Tuning a minibinder against GTP pyrophosphokinase Rsh

Our target is the bacterial GTP pyrophosphokinase Rsh, possibly just one domain of it: MDTNIQAAREFALRAHGSQQYGEHPYSYHLDAVAALLEPFGERAQVAAYLHDTVEDTSATIEEIEASFGQPMAETVALLTDEEGDTRSARKAKTNAKLAATNNTLALTVKAADRLANLLECQRGSCGKLEMYRREHEAFRKAAYRDGLCEDLWQRIDAIIAGE

We start from this minibinder: SEEREAEFKKAAEKMMAKLIPLFAEYLETGKLDVEKVRAANREFIRETGGEGGEDDVEDILSAIKSRVREQGDEEKYKRFKVFKQEVMRVVSQ

Every structure and effect you will meet is computed, resting on a prediction of the interface rather than a measurement.

We begin with p.Ala63Ser, p.Arg67His and p.Gln85Thr. On the binder's third helix, Ala63 rests against the target's Asp85, which Arg67 only grazes. On its fourth, Gln85 hydrogen bonds to the target's Gln19 and His16 backbone. With these mutations applied, binding is predicted to be enhanced, and this variant becomes the incumbent, the design we build on and compare against. Ser63 offers a hydroxyl to the target's Asp85, His67 makes no lasting contact, and Thr85 packs on Gln19 while bonding to the Asp56 backbone. Small hydroxyl side chains plausibly suit these polar loops, though we cannot divide the credit.

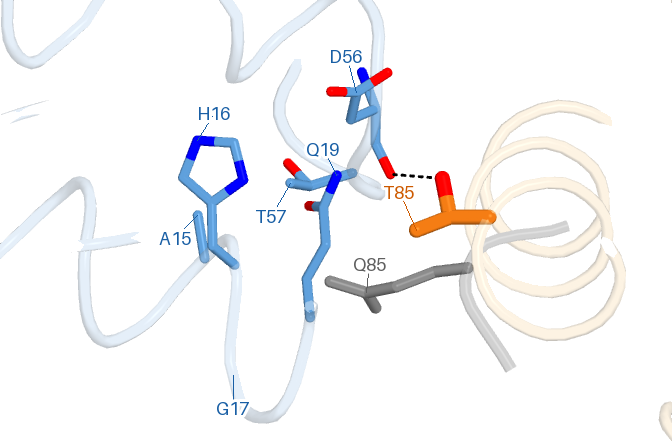
Here is p.Gln85Thr, old side chain gray and new orange, with target residues including His16, Gln19 and Asp56 in blue. The close-ups each come from a single predicted structure, whose polar contacts are dashed; a bond that most other predictions lack is treated as absent in the text.

Now take p.Asp59Glu with p.Ser92Ala. The binder's Asp59, on helix three, lies against the target's Asp85 and Thr86, bonds to the Arg87 backbone and forms a salt bridge with Arg90. Ser92 has no regular partner. What this pair produces is weaker predicted binding, so the incumbent stays. Glu59 keeps the salt bridge but packs on Arg87 and loses the backbone bond, while Ala92 stays clear. The extra methylene probably spoils a close fit.

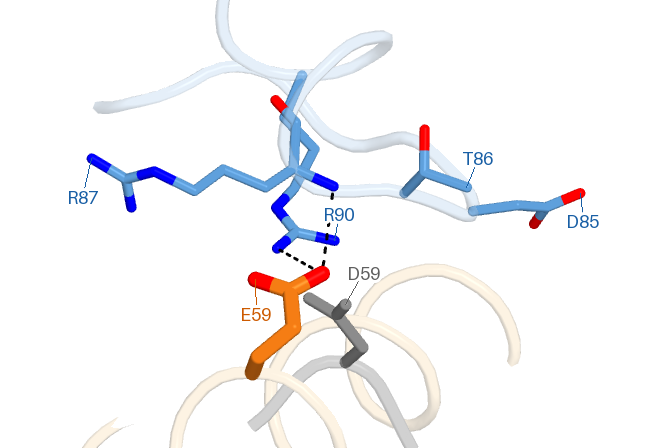
This shows p.Asp59Glu beside the target's Asp85, Thr86, Arg87 and Arg90.

Next come p.Ser66Pro and p.Lys81Ser. The binder's Ser66 hydrogen bonds to the target's Glu83, and Lys81, on helix four, bonds to the target backbone at Val54, Thr57 and Ala59. Through these mutations, predicted affinity falls sharply, and no reliable bound arrangement emerges. We can only infer why: proline disrupts helices, and serine is too short to reach the carbonyls that lysine does.

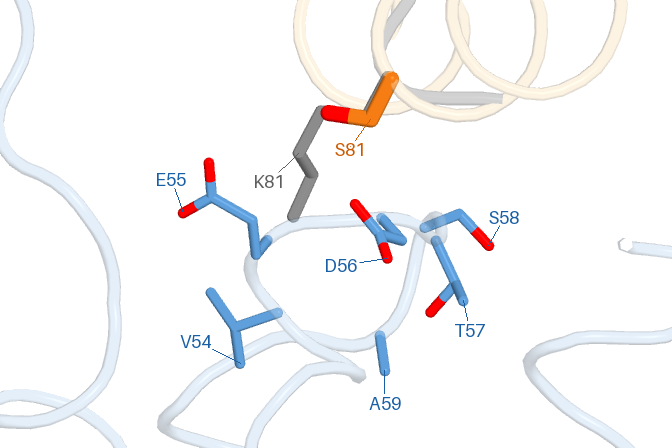
Here is p.Lys81Ser with the target's Val54 through Ala59.

Consider p.Asp59Gln and p.Ser63Tyr, replacing the binder's partners for the target's Arg90 and Asp85. With both applied, modelled binding is greatly reduced. Gln59 hydrogen bonds to Arg90, but without a charge or the Arg87 backbone bond, and Tyr63 merely leans on Asp85. Both positions seem to prefer something shorter.

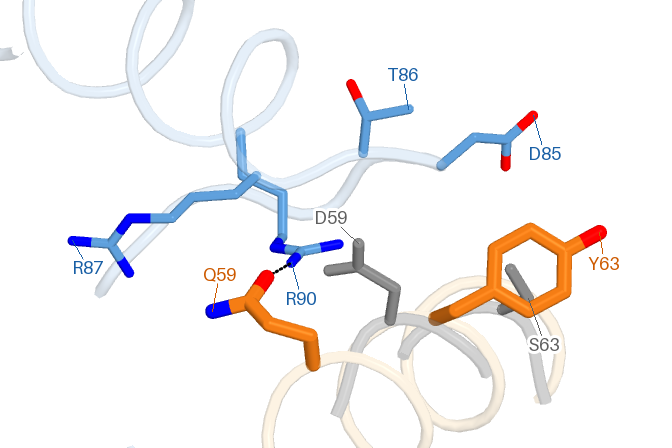
We see p.Asp59Gln and p.Ser63Tyr with the target's Asp85, Thr86, Arg87 and Arg90.

We return to p.Asp59Glu, now with p.Glu74Asp. The binder's Asp59 holds the target's Arg87 backbone and Arg90, while Glu74 just brushes the target's Thr60. What they produce is weaker computed binding. Asp74 falls out of contact, and Glu59 again loses the backbone bond. A similar result with a different companion points toward position 59.

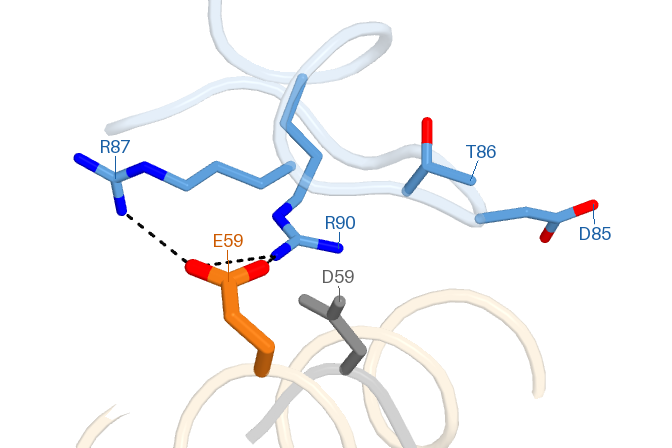
This is p.Asp59Glu among the target's Asp85, Thr86, Arg87 and Arg90.

The next variant carries p.Asp55Glu and p.Arg89Asp. The binder's Asp55 forms a salt bridge with the target's Lys128, and Arg89, late in helix four, rests on the target's Gln20. Through these mutations, predicted affinity rises, and we have a new incumbent. Glu55 shifts to pack on the target's Arg87. Asp89 nestles against Gln19 and Gln20 and bonds to the Gln20 backbone. A carboxylate can accept a bond from a backbone amide, which may explain the gain, though neither mutation is tested alone.

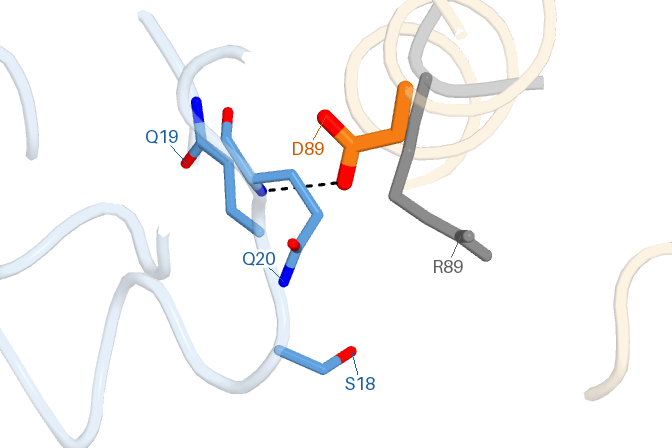
Here p.Arg89Asp appears with the target's Ser18, Gln19 and Gln20.

From there we try p.Glu54His, p.Ser63Ala and p.Asp89Glu. The binder's Glu54 pairs with the target's Lys128, Ser63 with its Asp85, and Asp89 with its Gln20 backbone. With these applied, binding is expected to be much reduced. Glu89 preserves aspartate's contacts, but His54 disengages and Ala63 hardly reaches Asp85. The missing salt bridge and hydroxyl are the likelier causes.

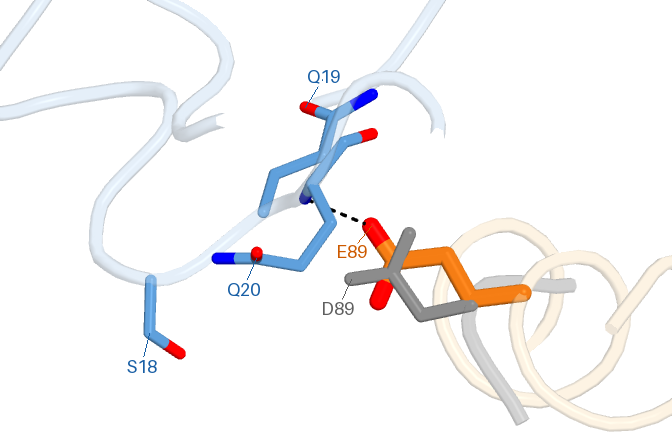
This shows p.Asp89Glu next to the target's Ser18, Gln19 and Gln20.

Now look at p.Glu55Asp, p.Ser63Arg and p.Val82Ile. The binder's Glu55 lies on the target's Arg87, Ser63 bonds to its Asp85, and Val82 packs on its Thr57 and Ser58. What the trio produces is weaker predicted binding. Asp55 skims Lys128 and Met131, Ile82 keeps only Ser58, and Arg63 touches Asp85 without forming a salt bridge. The binder's Ser66 also lets go of the target's Glu83. Opposite charges apparently help little without the geometry to pair them.

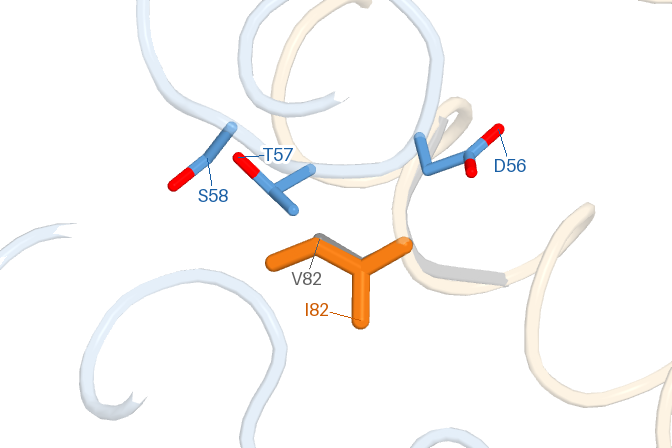
We see p.Val82Ile against the target's Asp56, Thr57 and Ser58.

Then we have p.Glu54Ala, p.Asp59Asn and p.Thr85Val. The binder's Glu54 and Asp59 pair with the target's Lys128 and Arg90, and Thr85 bonds to the target's Asp56 backbone. Through these mutations, modelled affinity falls. Ala54 loses contact, Asn59 retains aspartate's placement but only hydrogen bonds to Arg90, and Val85 packs on Gln19 and Asp56 without bonding. Shape largely survives at 59 and 85, so the lost charges and hydroxyl probably matter.

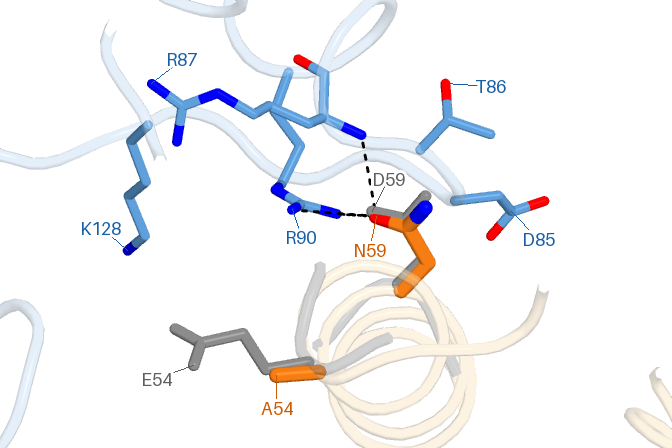
Here are p.Asp59Asn and p.Glu54Ala with the target's Thr86, Arg87, Arg90 and Lys128.

Another variant combines p.Glu55Asp, p.Asp59Glu and p.Ser92Ala. The binder's Glu55 and Asp59 both contact the target's Arg87, and Ser92 is unengaged. With these applied, predicted binding is reduced. Asp55 moves to the target's Lys128, and Ala92 remains free. Glu59 keeps both the backbone bond and the salt bridge this time, yet the binder's Glu54, Ser62 and Ser63 lose polar contacts. So the cost of glutamate may lie in unsettling its neighbors, beyond any single bond.

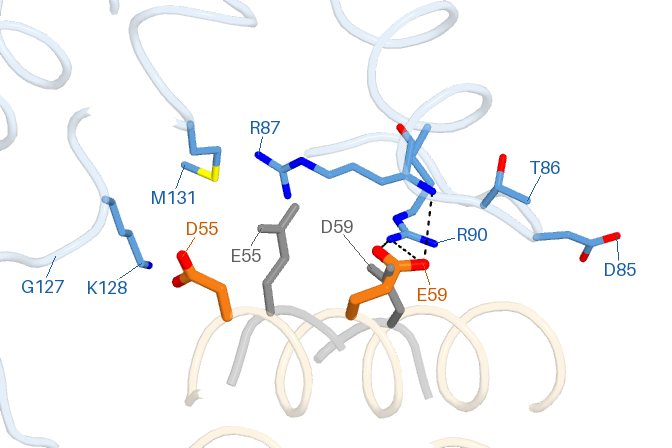
This shows p.Asp59Glu and p.Glu55Asp with the target's Arg87, Arg90, Lys128 and Met131.

Turn to p.Glu54Asp and p.Glu74Tyr. The binder's Glu54 reaches the target's Lys128, and Glu74 grazes its Thr60. What these produce is weaker computed binding. Tyr74 now packs on Thr60, but Asp54 makes no stable contact, and the binder's Lys78 loses its salt bridge with the target's Glu63. At 54, charge probably needs glutamate's reach.

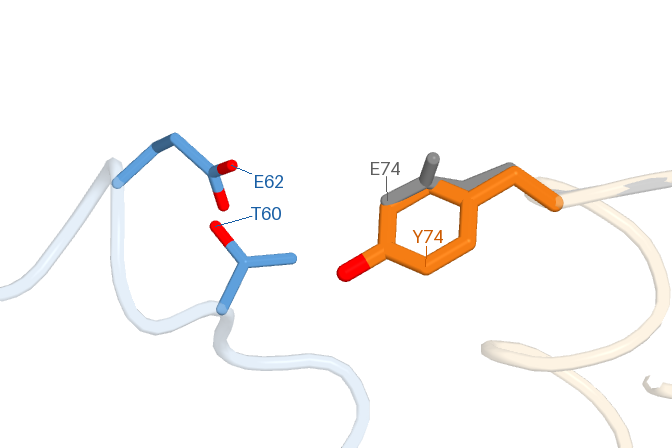
Here p.Glu74Tyr is drawn with the target's Thr60 and Glu62.

Next are p.Glu55Leu and p.Arg69Phe. The binder's Glu55 sits on the target's Arg87, and Arg69 is only just touching the target's Glu83. Through these mutations, predicted affinity holds roughly steady, and we keep the incumbent. Leu55 finds the target's Met131, a natural hydrophobic partner, and Phe69 packs on Glu83, while the binder's Lys78 again loses its salt bridge. Gains and losses may cancel, or these positions may simply be tolerant.

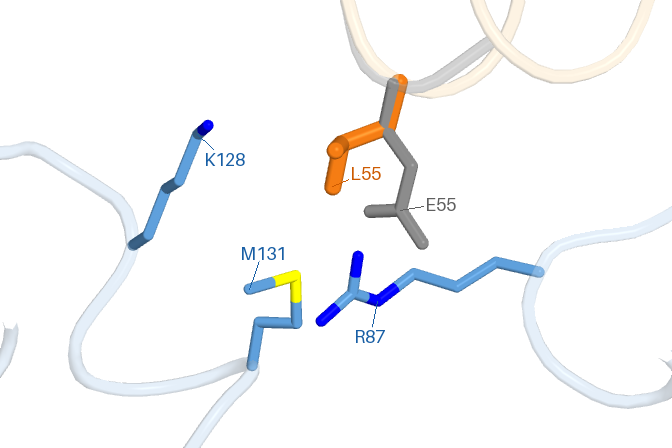
We see p.Glu55Leu near the target's Arg87, Lys128 and Met131.

Now we pair p.Glu54Gln with p.Lys81Val. The binder's Glu54 engages the target's Lys128, and Lys81 the backbone of its Val54, Thr57 and Ala59. With both applied, modelled binding is reduced. Gln54 finds no steady partner, suggesting that length without charge is insufficient. Val81 packs on the target's Asp56 and Thr57, but has no amine to offer those carbonyls.

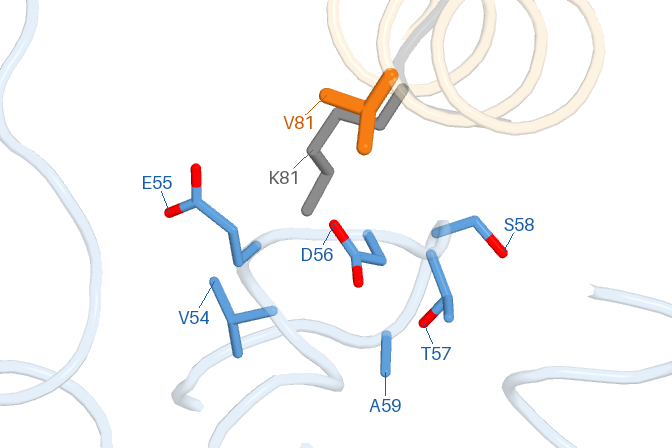
This is p.Lys81Val beside the target's Val54 through Ala59.

What about p.Lys81Arg and p.Asp89Ser? The binder's Lys81 bonds to that same backbone and packs on the target's Thr57, while Asp89 holds the target's Gln20 backbone. What they produce is far weaker predicted binding. Arg81 keeps the backbone bonds and adds Ser58, but loses the packing, and Ser89 detaches. The binder's Ser63, Lys65 and Lys78 also lose polar contacts. The bulkier arginine may shift the binder, though the missing acid at 89 could equally be responsible.

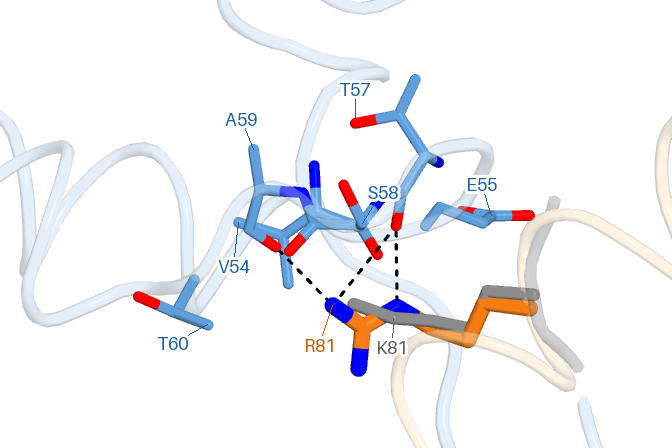
Here is p.Lys81Arg with the target's Val54, Thr57, Ser58 and Ala59.

Take p.Ser62Trp, p.Ser63Asn and p.Asp89Tyr. The binder's Ser62 hydrogen bonds to the target's Arg90, Ser63 to its Asp85, and Asp89 to its Gln20 backbone. Through these mutations, computed affinity falls steeply. Trp62 spreads over the target's Glu55, Asp81, Glu83 and Arg90, Asn63 scarcely meets Asp85, and Tyr89 only rests on Gln20. The binder's Lys65 and Tyr77 lose their bonds to Glu83 too. On such a charged surface, aromatic bulk seems a poor trade for hydrogen bonds.

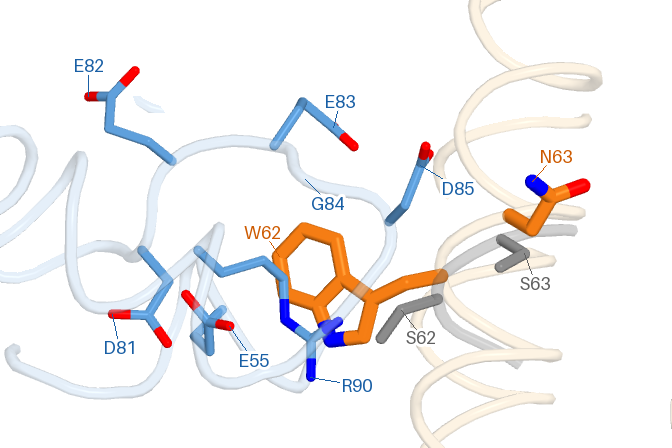
This shows p.Ser62Trp and p.Ser63Asn with the target's Glu55, Asp81, Glu83, Asp85 and Arg90.

Now combine p.Asp59Glu and p.Thr85Gln. The binder's Asp59 grips the target's Thr86, Arg87 and Arg90, and Thr85 bonds to the target's Asp56 backbone. With these applied, predicted binding is greatly reduced. Gln85 packs on Gln19 and Asp56 but loses that bond. Glu59 still pairs with Arg90, while the binder's Glu54 and Ser62 again lose polar contacts. The drop exceeds those of the other Glu59 variants, which suggests that Thr85 contributes.

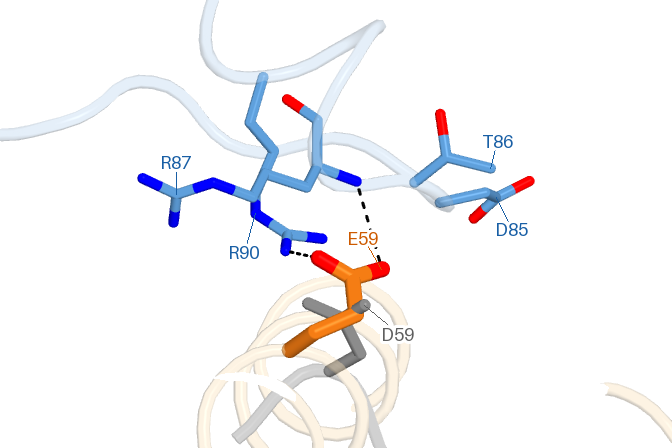
We see p.Asp59Glu with the target's Asp85, Thr86, Arg87 and Arg90.

The best design overall therefore carries p.Asp55Glu, p.Ala63Ser, p.Arg67His, p.Gln85Thr and p.Arg89Asp. It is predicted to bind far better than the start, with a confidently modelled interface.

Its sequence is: SEEREAEFKKAAEKMMAKLIPLFAEYLETGKLDVEKVRAANREFIRETGGEGGEEDVEDILSSIKSHVREQGDEEKYKRFKVFKTEVMDVVSQ

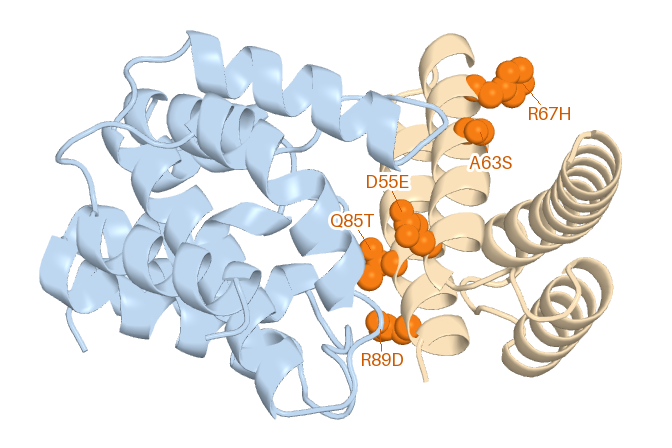
The whole final complex shows the target in pale blue, the binder in pale orange, and side chains that differ from the start as orange spheres.

So what does this target want? Mostly from mutations made in combination, the predictions favor polar side chains of well-matched length on two binder helices. On helix three, they favor Glu54 reaching the target's Lys128, a short, charged Asp59 at its Arg87 and Arg90, and small serines at 62, 63 and 66 for its Arg90, Asp85 and Glu83. The binder's Lys65 and Tyr77 also hold that Glu83.

On helix four, they favor side chains that bond to the target's backbone: Lys81 at Val54, Thr57 and Ala59, Thr85 at Asp56, and an acid, preferably aspartate, at 89 for Gln20. The binder's Lys78 and Val82 pack alongside, and its positions 55 and 69 appear to have some latitude.

The predictions argue against lengthening or neutralizing the binder's Asp59, shortening or neutralizing Glu54, replacing Lys81, putting proline in helix three, and exchanging the small hydroxyl side chains for bulk.